Side-chain preferences of a minibinder against an actinomycete FAD-dependent oxidoreductase

The surface covered by the starting binder comprised the target's N-terminal segment, a largely hydrophobic stretch that offered backbone hydrogen bonds, and a helical face rich in alanine. The target was an FAD-dependent oxidoreductase from Actinomycetes, possibly a single domain of it, and the binder was a 64-residue protein with three strands and a helix. All structures and changes in binding were computed predictions, not laboratory measurements.

Target sequence: MVATGARLPAPWTGLVSGVRGEVLRLRSDDPPRRTVRGWVGGEAVYLVPRGDGRVVLGATSEAHAAPPVLTGGGTLRLLAAARAVWPALDRAELVEGTARDRPATADGLPLVGPSGVPGVVLAAGHYRHGVLLAPLTARLVADHLETGHVDPAVDPRRTTQGAP

Starting binder sequence: SKNKKFTVKVVMYFFDEDLDEEKEMTAIFRVKKGKAKAFEKAFLAFFEYVRKSKGDVTLVIEIN

Initially, the binder's first two strands met the target's N-terminal segment, its third strand paired with the backbone of target Gly119, Val121 and Ala123, and its helix lay along target Gly130 to Glu146. Each round introduced substitutions into the template, the best binder so far, and was judged against it.

Round 1 introduced p.Val60Met in the third strand, where valine rested against target Pro9, Trp12 and Leu122. Predicted affinity was lower. Methionine only grazed target Val120 and Val121, suggesting that the long, flexible chain fitted this hollow less well than a compact, branched one.

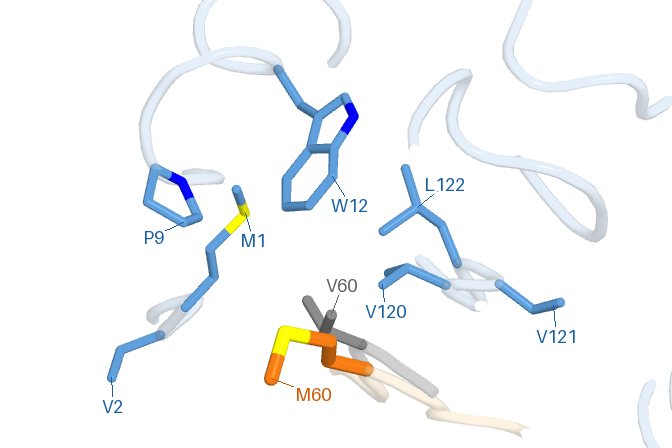
The p.Val60Met site with target Pro9, Trp12 and Val120 to Leu122, showing the old side chain in gray, the new in orange and target residues in blue. Only one of the repeated predictions is pictured each time, with dashes for its possible hydrogen bonds; the text counts only contacts that most of the models share.

Round 2 combined p.Tyr13Met, p.Ala36Gly and p.Asp56Tyr, at residues that touched target Pro9, Ala142 and Glu146, and Pro103, respectively. The combination had lower predicted affinity. Tyr56 spread over target Gly5, Ala6, Arg102 and Pro103, but Met13 left Pro9 and Gly36 kept only a backbone hydrogen bond to Glu146. Lost packing may have outweighed the gains, though no single substitution could be blamed.

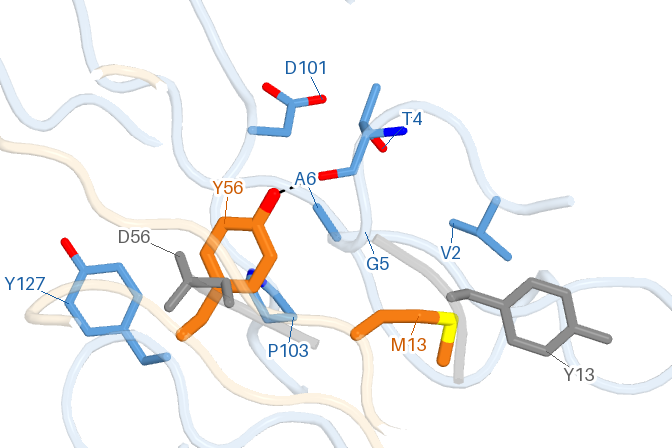
The p.Asp56Tyr and p.Tyr13Met sites with target Gly5, Ala6 and Pro103.

In round 3, p.Arg51Met replaced a helix arginine lying against target Gly130. Predicted affinity was higher, and the variant became the template. Methionine kept that contact, while binder Lys52 reached target Val131 and binder Asp18 formed a salt bridge with target Arg50. An uncharged chain probably suited this nonpolar spot better.

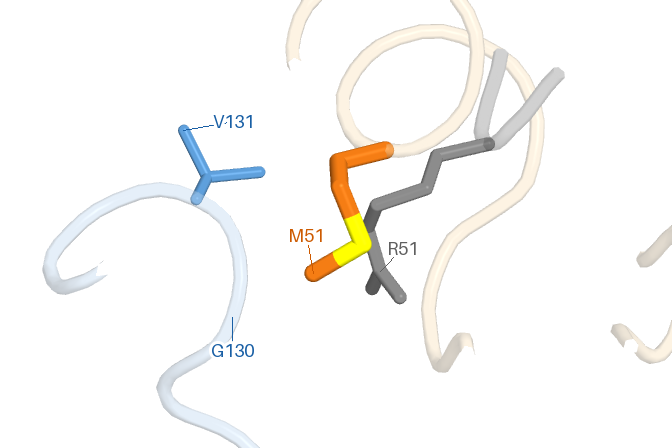
The p.Arg51Met site with target Gly130 and Val131.

Round 4 brought together p.Glu22Arg, p.Glu40Arg and p.Leu44Tyr. Glu22 had hydrogen-bonded to target Thr4 and Gly5, Glu40 had touched target Ala138, Arg139 and Ala142, and Leu44 had covered target Ala134, Pro135 and Ala138. The result was lower predicted affinity. Arg22 lost the hydrogen bonds, Tyr44 kept leucine's partners, and Arg40 left Ala138 and Arg139 to pair with target Asp143. Placing a positive charge near Arg139 was one plausible cost.

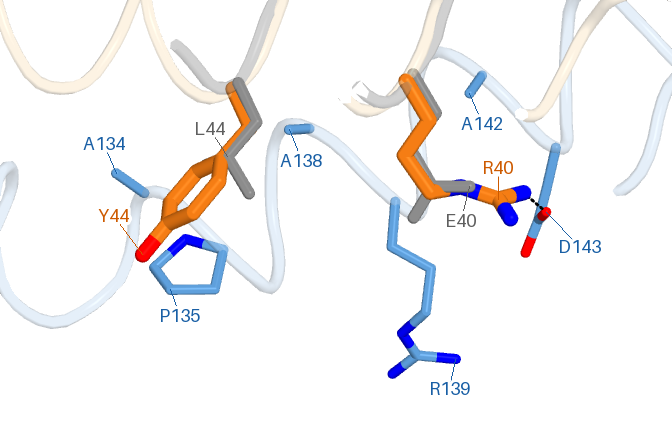
The p.Glu40Arg and p.Leu44Tyr sites with target Ala134, Pro135, Ala138, Arg139 and Asp143.

Round 5 tested p.Val8Ala, p.Val60Ile and p.Ile63Leu. Binder Val8 and Ile63 both touched target Leu145, while Val60 met target Pro9 and Trp12. Together they gave lower predicted affinity. Ile60 added target Leu8 and Leu122, and Leu63 retained Leu145, but Ala8 no longer reached it, a possible source of the loss.

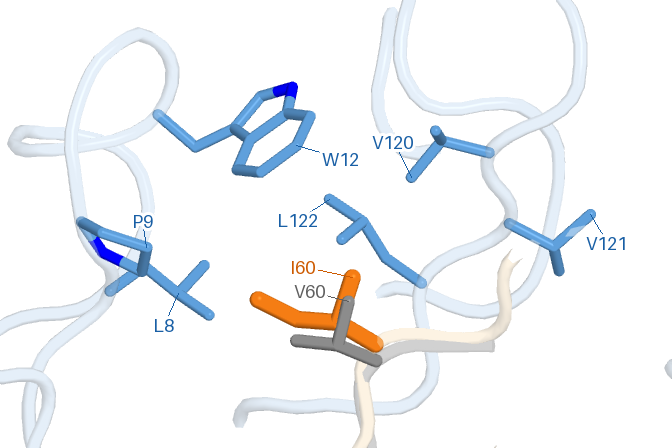
The p.Val60Ile site with target Leu8, Pro9, Trp12 and Leu122.

Round 6 made p.Thr58Ser, at a third-strand threonine that hydrogen-bonded to the backbone of target Ala6 and lay against Ala6 to Leu8 and Ala124. With higher predicted affinity, this variant was carried forward. Serine preserved the hydrogen bond but released Arg7 and Ala124, and binder Phe15 regained target Thr4. A smaller hydroxyl side chain may have fitted more easily, although the contacts gave no clear explanation.

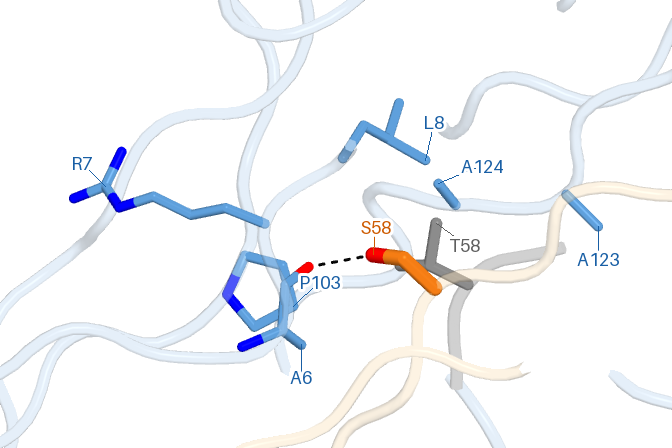
The p.Thr58Ser site with target Ala6, Arg7, Leu8 and Ala124.

Round 7 examined p.Ala36Gly alone, at an alanine then touching target Glu146. Predicted affinity was essentially unchanged, and the template stood. Glycine made a backbone hydrogen bond to Glu146, perhaps offsetting the missing methyl group.

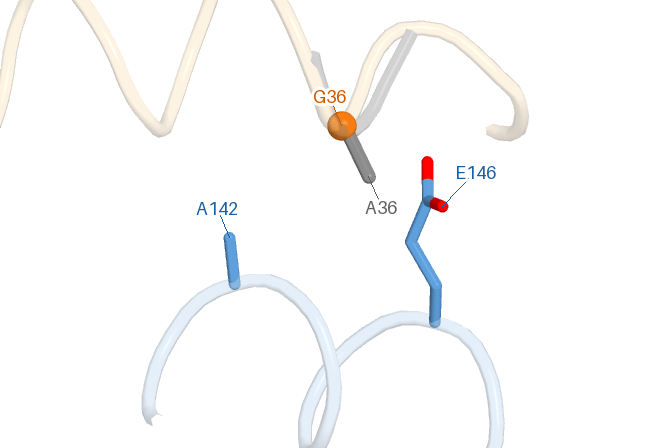
The p.Ala36Gly site with target Ala142 and Glu146.

Round 8 combined p.Phe14Asp, p.Phe39Ser and p.Met51Phe. Phe14 had only brushed target Ala6, Phe39 had covered target Val141, Ala142 and Leu145, and Met51 had met target Gly130 and Val131. Predicted affinity came out lower. Asp14 paired with target Arg100 and Phe51 added target His126, but Ser39 scarcely reached Ala142. Removing the ring from that hydrophobic patch was the likeliest cause, though it was not tested alone.

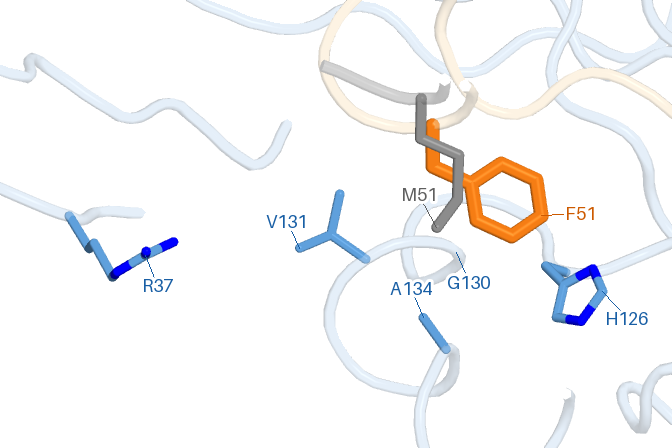
The p.Met51Phe site with target His126, Gly130 and Val131.

In round 9, p.Glu17Asp shortened a loop residue that formed a salt bridge with target Arg25. Predicted affinity stayed about level. Aspartate paired with target Arg100 instead, apparently an even exchange, and was not retained.

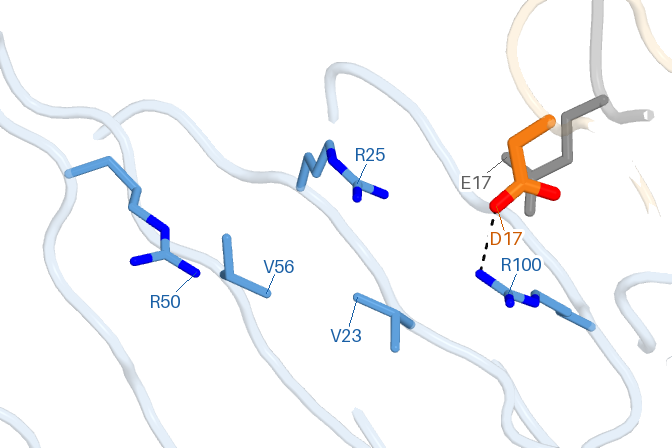
The p.Glu17Asp site with target Arg25 and Arg100.

Round 10 introduced p.Phe15Met, p.Glu40Gln and p.Ser58Ile. Phe15 had rested on target Thr4 and Gly5, Glu40 had formed a salt bridge with target Arg139, and Ser58 had hydrogen-bonded to target Ala6. The variant showed lower predicted affinity. Met15 moved to target Val2 through Thr4, Gln40 kept its packing without the salt bridge, and Ile58 packed more widely without the hydrogen bond. Either lost polar interaction could have mattered.

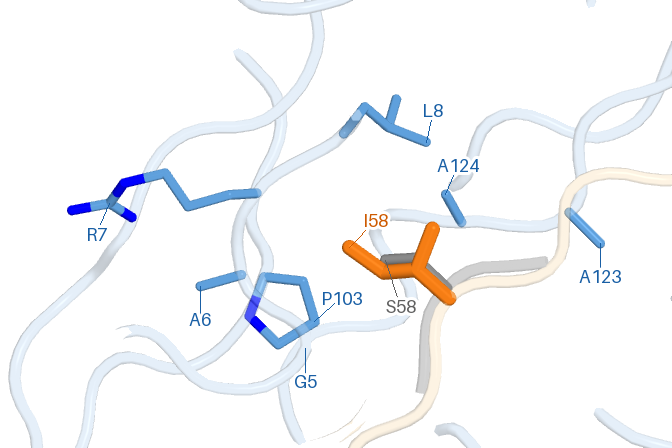
The p.Ser58Ile site with target Gly5 to Leu8 and Ala124.

Round 11 isolated p.Glu22Arg, at the second-strand glutamate hydrogen-bonded to target Thr4. No real change in predicted affinity followed, and the template was kept. Arginine merely skimmed target Thr4, Gly5 and Arg7. The hydrogen bond thus seemed dispensable, pointing to the helix substitutions as the likelier cost in round 4.

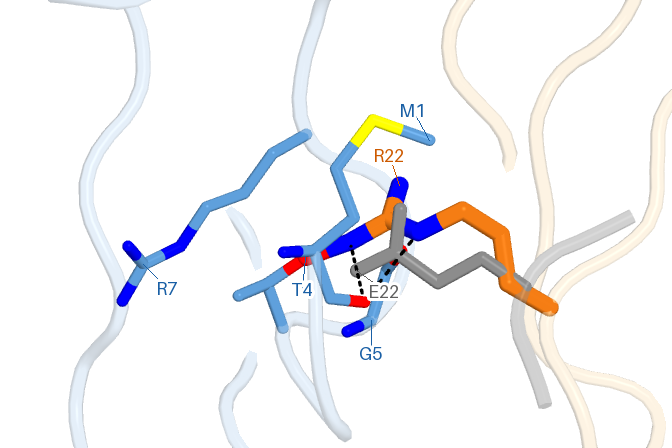
The p.Glu22Arg site with target Thr4, Gly5 and Arg7.

Round 12 applied p.Lys2Asn, p.Val57Pro and p.Leu59Ala. Lys2 had no stable target contact, Val57 grazed target Ala6 and Ala123, and Leu59 packed against Ala123 and paired with its backbone. Predicted affinity was higher, and all three entered the template. The binder shifted, none of the new residues held a steady contact, and binder Ala36 regained target Ala142. Releasing the third strand may have let the helix seat better, but the individual contributions were unresolved.

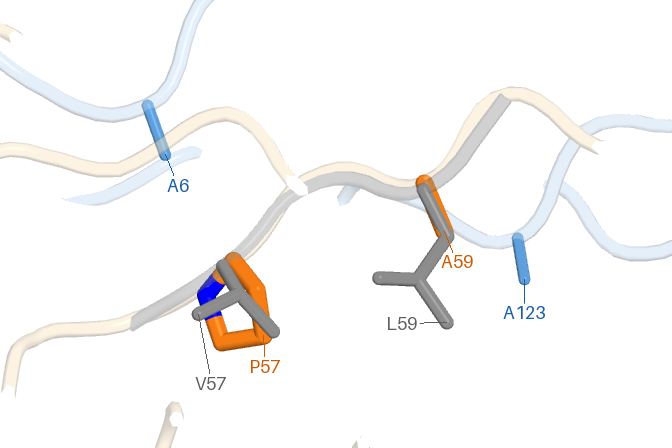
The p.Leu59Ala and p.Val57Pro sites with target Ala6 and Ala123.

Round 13 comprised p.Lys37Arg, p.Phe47Tyr and p.Ile61Pro. Of the old residues, only Phe47 had a steady partner, target Ala134. Predicted affinity was comparable to the template's, so none was adopted. Tyr47 kept Ala134, Pro61 made no contact, and Arg37 formed salt bridges with target Asp143 and Glu146 while approaching target Arg139. That repulsion may have cancelled the attraction.

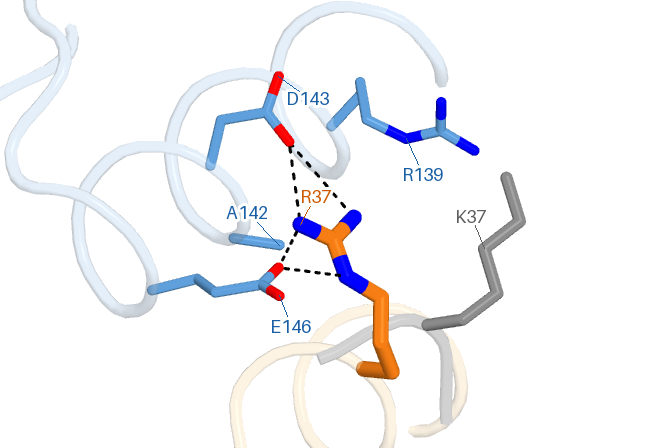
The p.Lys37Arg site with target Arg139, Ala142, Asp143 and Glu146.

In round 14, p.Ala36Leu enlarged the residue facing target Ala142 and Glu146. This left predicted affinity lower. Leucine touched target Leu145 and Glu146 but lost Ala142. Since glycine had been tolerated, the helices probably approached too closely here for a bulky side chain.

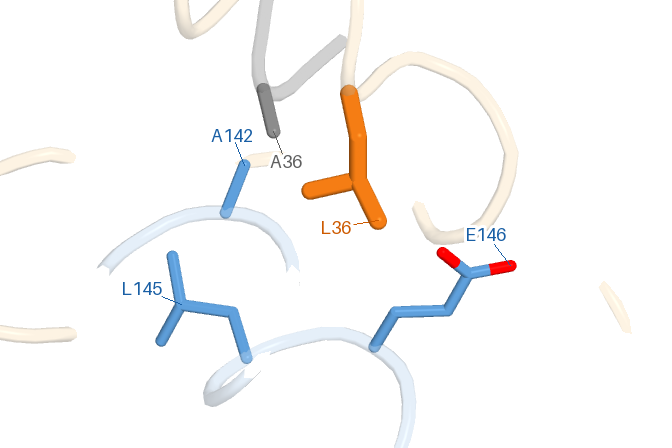
The p.Ala36Leu site with target Ala142, Leu145 and Glu146.

Round 15 made p.Phe43Ala, at a mid-helix ring resting on target Ala138. Lower predicted affinity resulted. Alanine made no lasting contact, suggesting that a large side chain was needed to reach the small target residue opposite.

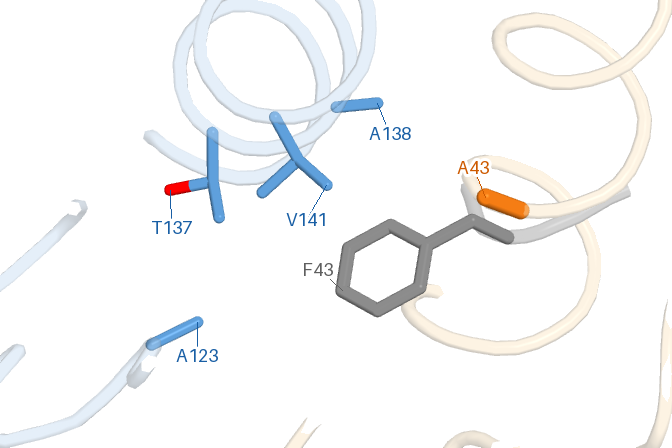
The p.Phe43Ala site with target Thr137, Ala138 and Val141.

Round 16 revisited p.Glu17Asp, with the glutamate now lacking a steady partner. Predicted affinity hardly moved, and glutamate stayed. Aspartate again paired with target Arg100, a loop salt bridge that appeared to be worth little.

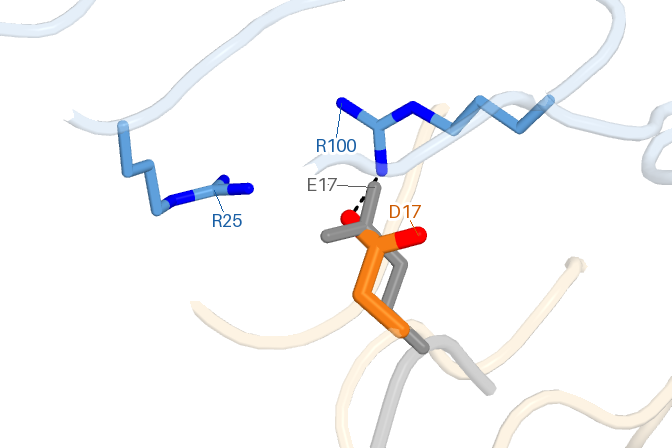
The p.Glu17Asp site with target Arg25 and Arg100.

Round 17 tested p.Lys37Leu, at a helix lysine without stable target contact. The variant roughly matched the template in predicted affinity and was set aside. Although the binder shifted and its Gly34 backbone hydrogen-bonded to target Glu146, leucine found no partner, consistent with a peripheral position.

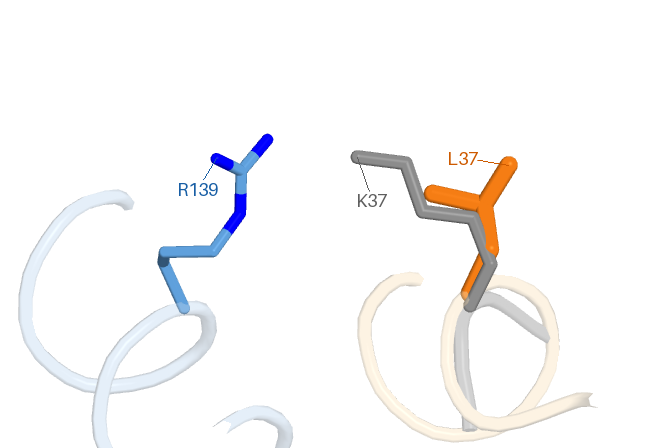
The p.Lys37Leu site with target Arg139.

Round 18 introduced p.Val60Glu, where valine no longer held the target. Predicted affinity remained similar, leaving the template in place. Glutamate made no contact either, so the sensitivity seen in round 1 had presumably depended on the earlier binding arrangement.

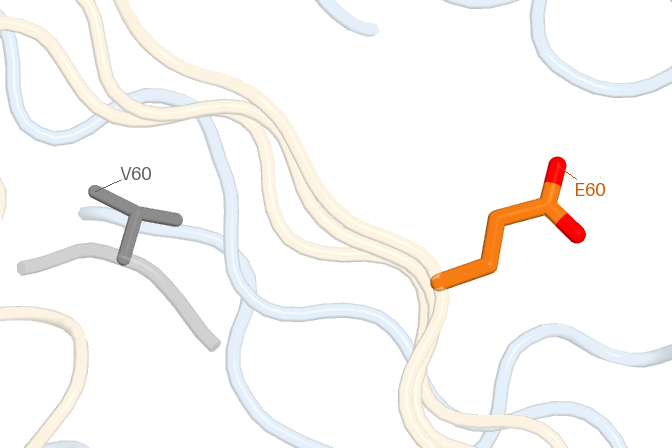
The p.Val60Glu site, with the old binder laid onto the new pose and no target residue close enough to be drawn.

Round 19 combined p.Tyr13Lys, p.Glu22Tyr and p.Asp56Val, all at residues without steady target contacts. Predicted affinity was again about the same, and the template was retained. The binder shifted, with Tyr22 hydrogen-bonding to target Gly5 and Asp101, Val56 meeting target Pro103, and Lys13 brushing target Arg7 and Pro9. These outlying contacts seemed to offer no net benefit.

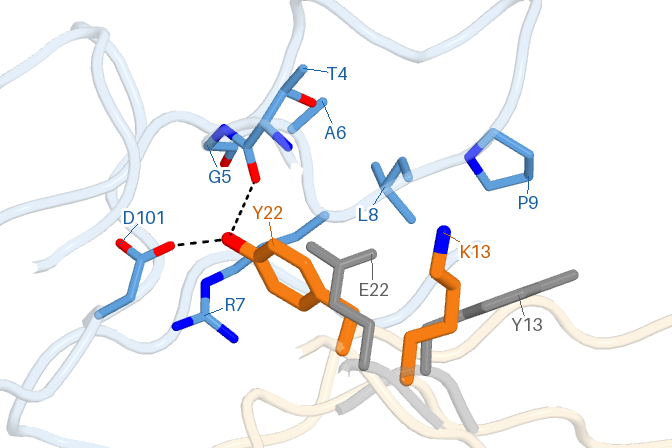
The p.Glu22Tyr and p.Tyr13Lys sites with target Thr4, Gly5, Arg7, Pro9 and Asp101.

The best design was therefore that of round 12, carrying p.Lys2Asn, p.Arg51Met, p.Val57Pro, p.Thr58Ser and p.Leu59Ala. Its interface was modelled with confidence, and its predicted affinity was far higher than that of the starting binder.

Final binder sequence: SNNKKFTVKVVMYFFDEDLDEEKEMTAIFRVKKGKAKAFEKAFLAFFEYVMKSKGDPSAVIEIN

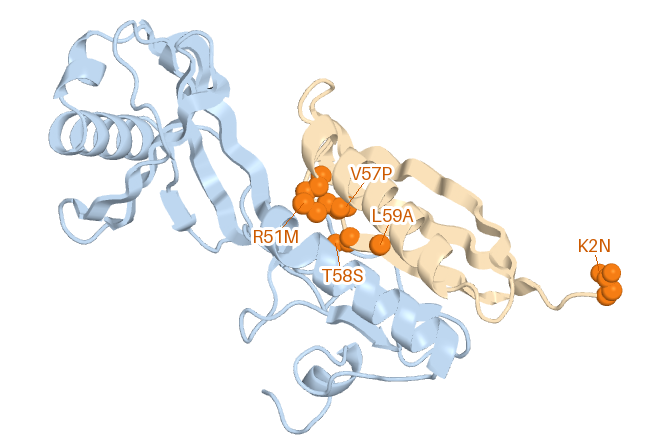
The whole final complex, with the target in pale blue, the binder in pale orange and side chains differing from the start as orange spheres.

Overall, the predictions favored a mostly hydrophobic binder helix laid along the target's helical face from Val131 to Glu146. Single substitutions supported a small residue at binder position 36, opposite target Ala142 and Glu146, a large hydrophobic one such as Phe43 over target Ala138, and uncharged Met51 beside target Val131. Contacts and combined substitutions suggested, less firmly, keeping binder Val8 against target Leu145, Phe39 across Val141, Ala142 and Leu145, Leu44 on Pro135 and Ala138, an aromatic residue at position 47 on Ala134, and acidic Glu40 beside Arg139. The predictions disfavored bulk at position 36 and truncation at position 43, and probably also truncation at positions 8 and 39 or loss of the negative charge at position 40. Extra peripheral salt bridges brought no evident gain, and the best design did without the original strand pairing.